# A nanobody against a bacterial GIY-YIG nuclease

The binder covers a patch of β-strands, flanking helices and loops on a bacterial GIY-YIG nuclease family protein, where hydrophobic side chains lie among charged ones. All structures and outcomes here come from computer prediction, not measurement.

Target sequence: MSSWFLYLVRTERGALYTGVSTDVQRRLEQHDSGRGAKSLRGAGALRLAFCAEVGERARALSLEARVKRLGKAQKERLVAAQPPPDGLNELLEELSGHRGAASRSADEESS

Starting nanobody: EVQLVESGGGVVQPGGSLRLSCVASRIDYRLMTIAWYRQTPGNQRDWLATISLDGDTGYADSVKGRFTVSRDNAKNTVYLQMNSLRPEDTALYYCRDLVKNYWGQGTLVTVSS

Structure prediction before any mutation:
Amino acid sequence: MSSWFLYLVRTERGALYTGVSTDVQRRLEQHDSGRGAKSLRGAGALRLAFCAEVGERARALSLEARVKRLGKAQKERLVAAQPPPDGLNELLEELSGHRGAASRSADEESS
Amino acid sequence: EVQLVESGGGVVQPGGSLRLSCVASRIDYRLMTIAWYRQTPGNQRDWLATISLDGDTGYADSVKGRFTVSRDNAKNTVYLQMNSLRPEDTALYYCRDLVKNYWGQGTLVTVSS
């Protein structure tokens, strides 16, 4: 029974790409041989920026989707924080809630 | 096969300091993302700190401000500097490479007078 990992890699141009795998080293090697993600082909040297064991496949896919929706600055904050696997949900809520905190209650016209 | 090797454990008085080291058993394996854990008898391993290849770090609240994880990539070594040690820090300390899921054998830290 293999555990799933969430990872981010940085390209030479500085972009952060999000993936999940049961074997991160093999996945990184697949990219180096041209058999990895299409978006990473031609991206130059890759550097692993974040890696966390996240357990079940369903959780890994859910976290991957949430991280992929983050903007570049929010991904950089995740990488800089190096959260533990059980801190990912809290951090992602903070990053997403920060964007939602700008909701306009006062911008609705006065009654 | 690659194994990680911890060293630097020992007996120290409360308030003391220790520095742990983590290396690979094979000279040709570069350490990637390294995490430190500790384990007391009858309990699961608790995450303490992580350091990425680029040097970004994260810490558990229980050790933040007292423990510092660092790396020297020229020596292919990761360190855990432990300051202001307390009796509750007594445990077996492990390093783990998260990319290949490699663990070390553990090094014992005992904090007692």

Numbering is sequential along each chain, not by an antibody scheme. Every mutation is in the binder, and each mutant is built on and compared with the running best.

## CDR2 and CDR3

G58 in CDR2 grazes target A81 and Q82, and R96 in CDR3 forms a salt bridge with target E53. Should we expect G58->R with R96->D to leave binding intact, or change it?

Result: A large predicted change for the worse, with no reliable pose. Arginine may crowd the interface and aspartate may repel target E53, but their effects cannot be separated.

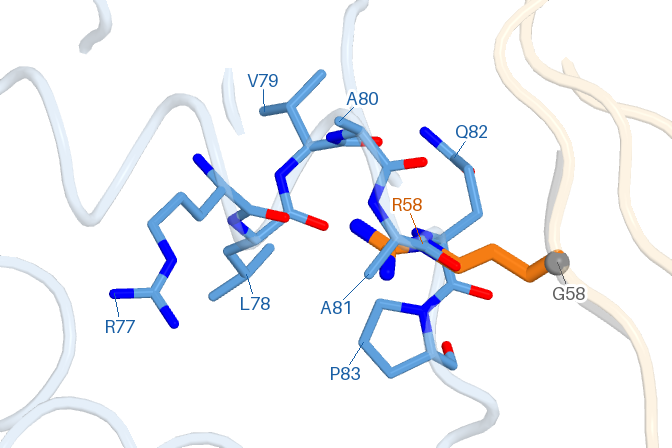
G58->R laid onto the earlier pose near target A81 and Q82, with the old side chain gray, the new one orange and the target blue. In every panel, a dashed line is a polar contact in that particular model; the text counts only contacts that most of the models share.

D56 rests on target A80 and Q82, and V99 on target V24, Q25 and L48. Good or bad for predicted binding: D56->L with V99->I?

Result: Very bad. The model cannot place the binder convincingly, so no contacts show which mutation is responsible.

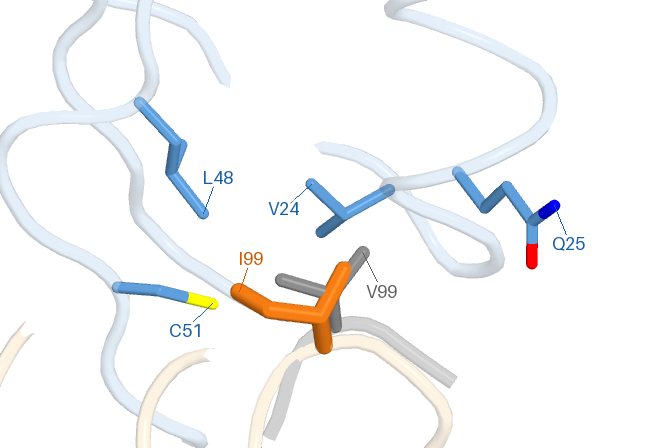
V99->I beside target V24, Q25 and L48.

If we make G58->Y alone, beside target A81 and Q82, do we lose affinity?

Result: Yes, predicted affinity falls steeply, and the pose is uncertain. Both large replacements fare badly, suggesting that this spot needs glycine's small size or flexibility.

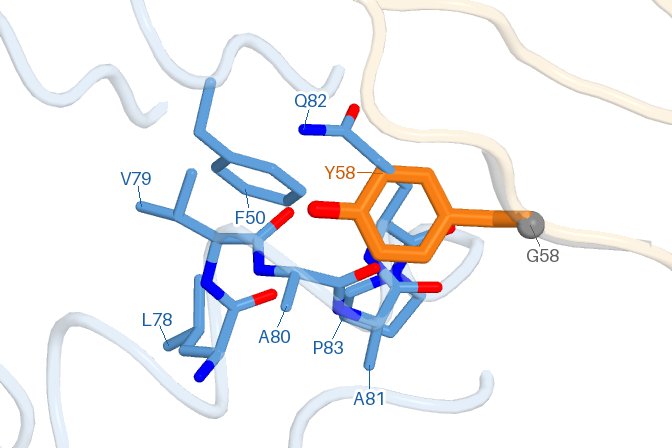
G58->Y laid onto the earlier pose near target A80, A81 and Q82.

D56 lies against target A80 and Q82, and N101 in CDR3 against target F5. Is D56->V with N101->H likely to improve, impair or maintain binding?

Result: It is predicted to impair it severely. No trustworthy pose emerges, and the cause remains open.

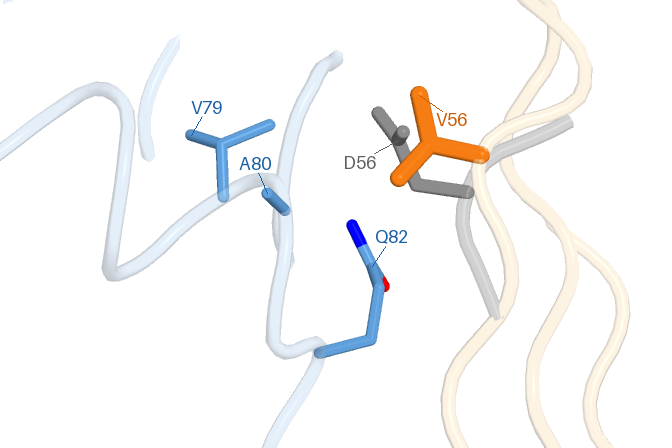
D56->V beside target V79, A80 and Q82.

## CDR1 and the neighbouring loops

L31 in CDR1 has no consistent target contact. Would the L31->F mutant outcompete the running best?

Result: Yes, by a wide predicted margin, and it becomes the running best. F31 reaches target L28, while binder L53 settles against target R47. The larger ring probably covers hydrophobic surface that leucine misses.

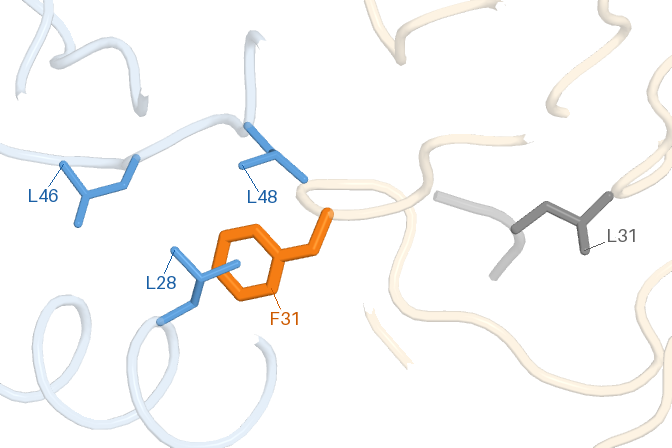
L31->F near target L28, L46 and L48, with the old binder laid onto the new pose.

T57 in CDR2 brushes target A80, A81 and Q82, and L98 in CDR3 sits on target C51. Do T57->P and L98->Y make a better or a worse binder?

Result: A worse one, by prediction. P57 stays peripheral, Y98 adds target A52, and binder D54 gains a salt bridge with target R10. These added contacts do not explain the decline.

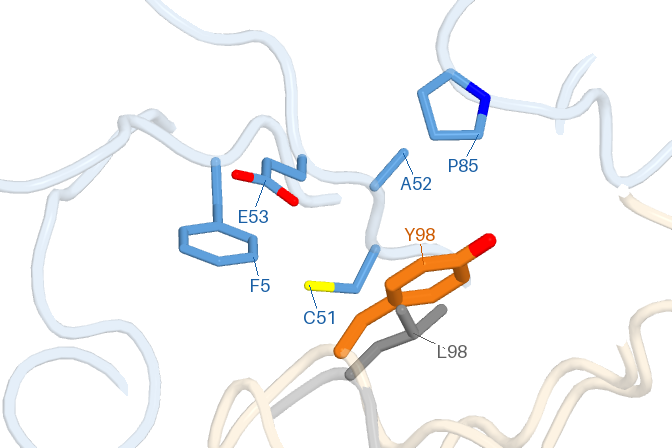
L98->Y beside target C51 and A52.

S52 in CDR2 skims target A49 and Q82, and K100 in CDR3 leans on target Q25. Should we expect S52->N with K100->Y to change binding?

Result: Yes, for the better in the model, and both carry forward. N52 hydrogen-bonds to the backbone of target A49 and presses on Q82, while Y100 keeps target Q25. Binder D54 pairs with target R10, and V99 touches target L48. Asparagine's longer reach may help, though it is not tested alone.

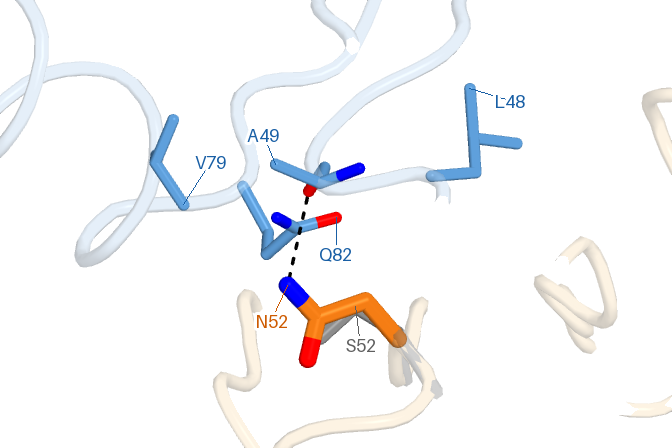
S52->N beside target A49 and Q82.

## Around target D32, R47 and L48

R30 in CDR1 now forms a salt bridge with target D32 and a backbone hydrogen bond with target L48. D56 touches target V79, A80 and Q82. Good or bad: R30->G with D56->E?

Result: Very bad for predicted binding. G30 disengages and E56 loses target Q82. Binder F31 leaves target R47 and L48, and the D54 bridge to target R10 breaks. Removing arginine plausibly loosens CDR1, but E56 may share the blame.

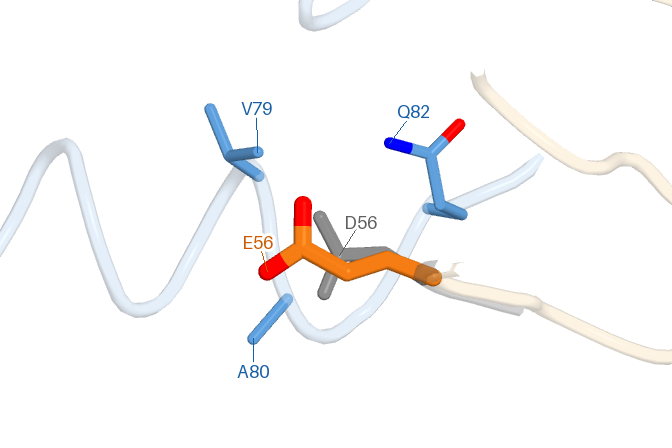
D56->E beside target V79, A80 and Q82.

F31 nestles against target L28, R47 and L48. If we make F31->I, do we lose affinity?

Result: Yes, predicted affinity falls. I31 makes no lasting contact, and binder R30 loses both its bonds. The ring seems to steady the loop in a way that neither leucine nor isoleucine matches.

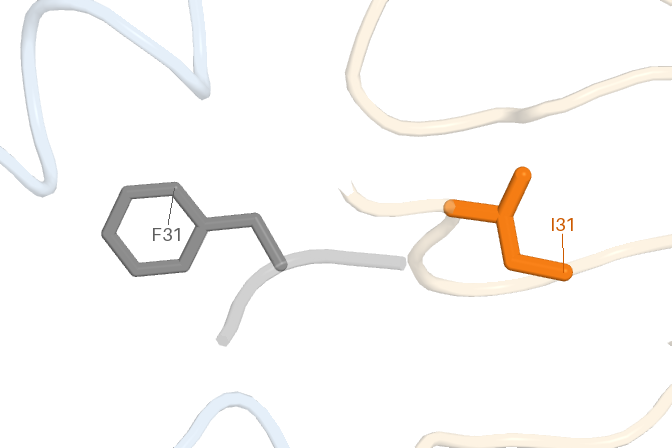
F31->I, with the old binder laid onto the new pose and no target residue close enough to draw.

R30 holds target D32 and L48, and L98 covers target C51. Is R30->K with L98->A likely to improve, impair or maintain binding?

Result: It likely impairs it greatly, and the model finds no dependable pose. Lysine keeps the charge but lacks arginine's forked head, while alanine removes hydrophobic bulk. Either could matter.

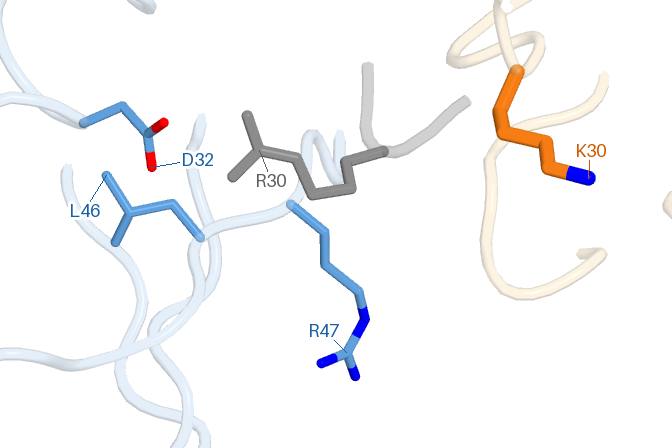
R30->K laid onto the earlier pose near target D32, L46 and R47.

With those same contacts in place, would a mutant carrying R30->Y and L98->I outcompete the running best?

Result: No, it is predicted to lose. I98 touches target F5 and C51, and binder M32 meets target L48, but Y30 disengages and F31 loses its packing. A displaced CDR1 probably outweighs the gains.

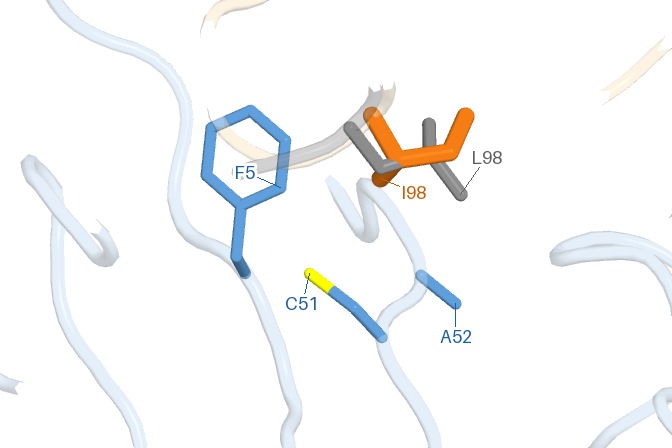
L98->I beside target F5 and C51.

L53 in CDR2 rests on target R47, and Y100 on target Q25. Do L53->P and Y100->K make a better or a worse binder?

Result: A better one, by prediction, and the new running best. P53 makes a backbone hydrogen bond to target R47 and lies against L48, while the restored K100 still touches target Q25. Binder N52 closes on target A49, although D56 leaves target V79 and V99 leaves target L48. Proline may stiffen CDR2 in a useful shape, but its effect is not isolated.

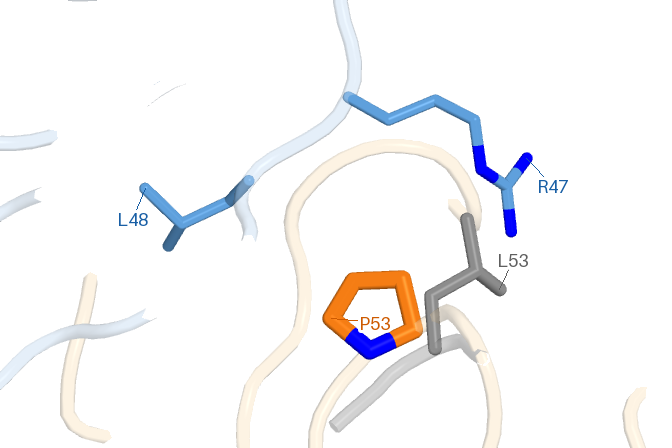
L53->P beside target R47 and L48.

F31 contacts target L28, L46, R47 and L48, while N52 engages target A49 and Q82. Should we expect F31->I with N52->S to leave binding intact?

Result: No, the predicted change is for the worse. I31 retains only target L28 and L48, and S52 loses the hydrogen bond to target A49. Binder R30 loses its salt bridge, and V99 leaves target L28. Since F31->I already hurts alone, serine's share is unclear.

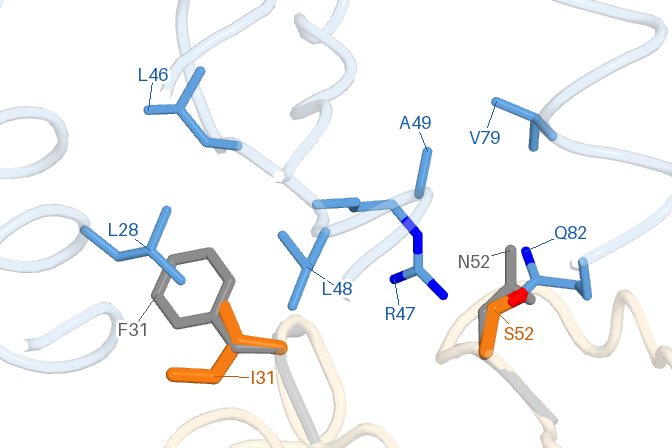
F31->I and N52->S near target L28, L48, A49 and Q82.

R30 still bonds to target D32 and L48. Good or bad: R30->T alone?

Result: Bad for predicted binding. T30 keeps the backbone bond and touches target R47, but cannot form the salt bridge. This points to the charge pair with target D32 as valuable in itself.

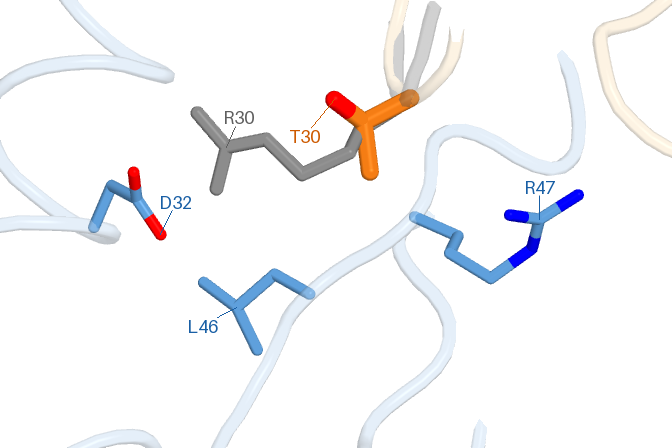
R30->T near target D32, L46 and R47.

## Along the target's helices

D56 meets target A80 and Q82, and V99 meets target V24, Q25 and L28. If we make D56->W and V99->P, do we lose affinity?

Result: No, predicted affinity is roughly kept, and the running best stands. W56 touches the same residues, while P99 trades target L28 for L48 and bonds to the backbone of Q25. Binder R30 gains a hydrogen bond to the backbone of target L46, but F31 leaves target R47 and L48. Gains and losses may cancel.

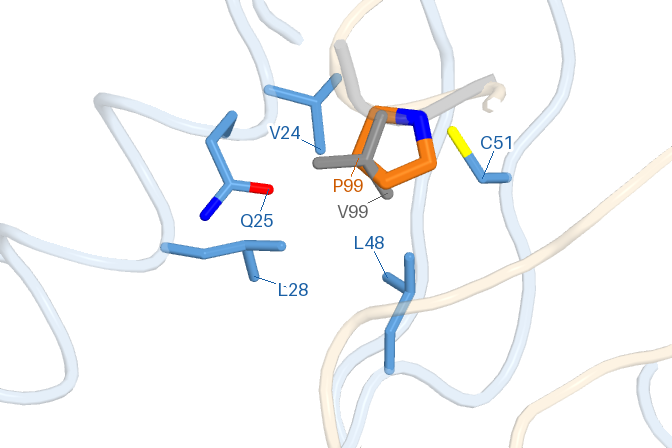
V99->P beside target V24, Q25 and L48.

P53 engages target R47 and L48, and V99 lies on target V24, Q25 and L28. Is P53->V with V99->L likely to improve, impair or maintain binding?

Result: It is predicted to impair it sharply. V53 touches target R47 but loses the hydrogen bond and L48, while L99 swaps target L28 for L48. CDR2 may lose its shape, or leucine may crowd the helix.

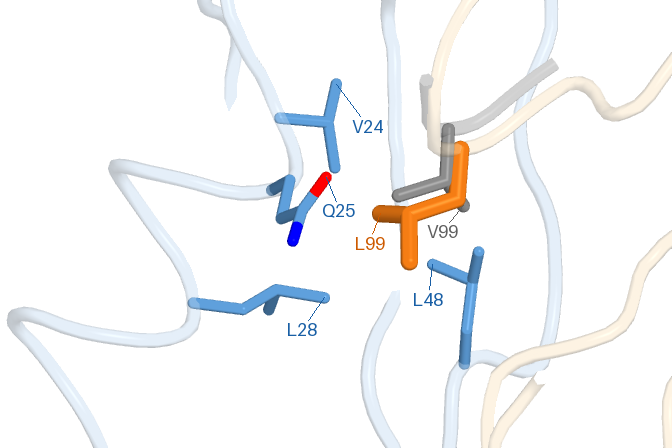
V99->L, from the mutant with P53->V, beside target V24, Q25 and L48.

Y29 in CDR1 only grazes target R47. Would Y29->H with V99->L, again facing target V24, Q25 and L28, outcompete the running best?

Result: No, it is predicted to lose. H29 has no stable contact, and L99 sits as before. The shared leucine is a suspect, and the previous mutant's steeper fall suggests an extra cost from losing P53.

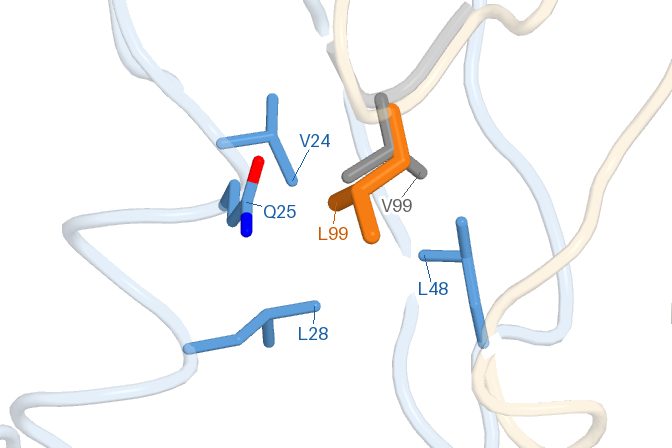
V99->L, from the mutant with Y29->H, beside target V24, Q25 and L48.

D56 borders target A80 and Q82. Does D56->Y make a better or a worse binder?

Result: Neither; predicted binding stays comparable, and D56 is retained. Y56 adds target V79 without evident benefit, so the negative charge appears dispensable here.

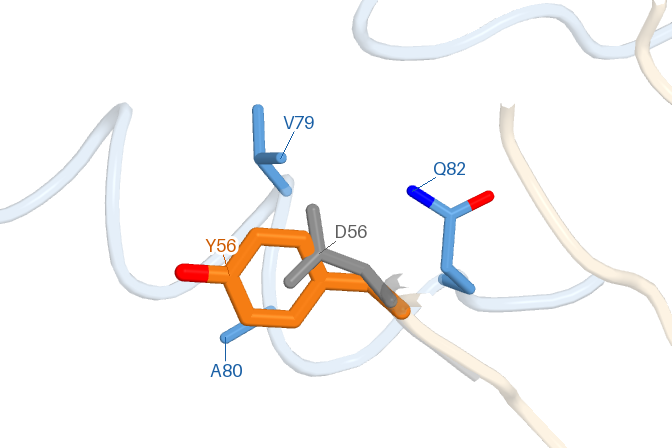
D56->Y beside target V79, A80 and Q82.

V99 contacts target V24, Q25 and L28. Should we expect V99->A to change binding?

Result: Predicted binding stays about intact, and V99 is retained. A99 loses target L28 but bonds to the backbone of Q25. Binder R30 bonds to target L46 and D54 leans on target R47, while F31 leaves target R47 and L48. A compact residue may offset lost packing by letting the backbone approach.

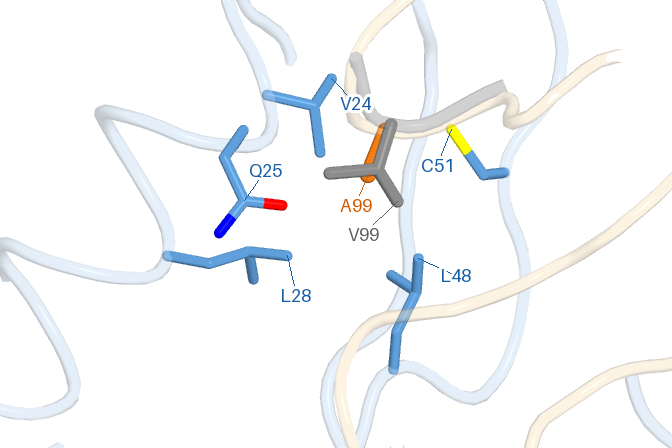
V99->A beside target V24, Q25 and L28.

## What this target wants

The best design carries L31->F, S52->N and L53->P. It has a confidently modelled interface and is predicted to bind far better than the start.

Final nanobody: EVQLVESGGGVVQPGGSLRLSCVASRIDYRFMTIAWYRQTPGNQRDWLATINPDGDTGYADSVKGRFTVSRDNAKNTVYLQMNSLRPEDTALYYCRDLVKNYWGQGTLVTVSS

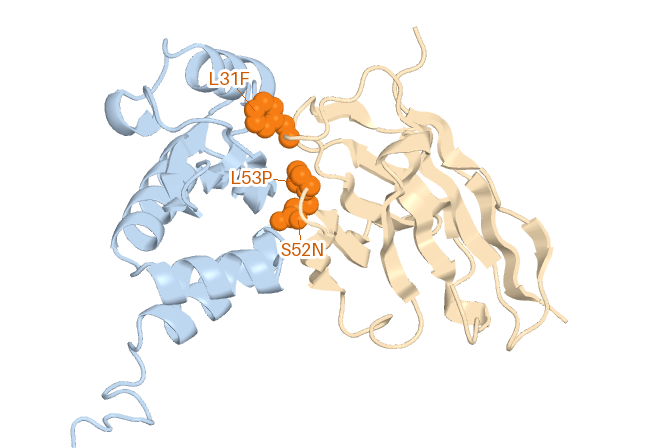
The final complex, with the target pale blue, the binder pale orange and the side chains that differ from the start as orange spheres.

The predictions favor a CDR1 anchored by arginine at 30, paired with target D32, and phenylalanine at 31, against the patch around target L28. In CDR2 they favor N52 and P53, hydrogen-bonded to target A49 and R47, though both arrived alongside other mutations. Binder D54 pairs with target R10 and R47, and R96 with target E53. Binder L98 covers target C51, K100 meets target Q25, N101 meets target F5, and framework W47 rests on target P84.

Position 56 accepts aspartate or an aromatic ring, and position 99 suits compact valine, alanine or proline. The predictions argue against replacing R30 or F31 and against bulk at 58. Leucine or isoleucine at 99, leucine, valine or glutamate at 56, and replacements of L98 also warrant caution, although each fares poorly only in paired mutations.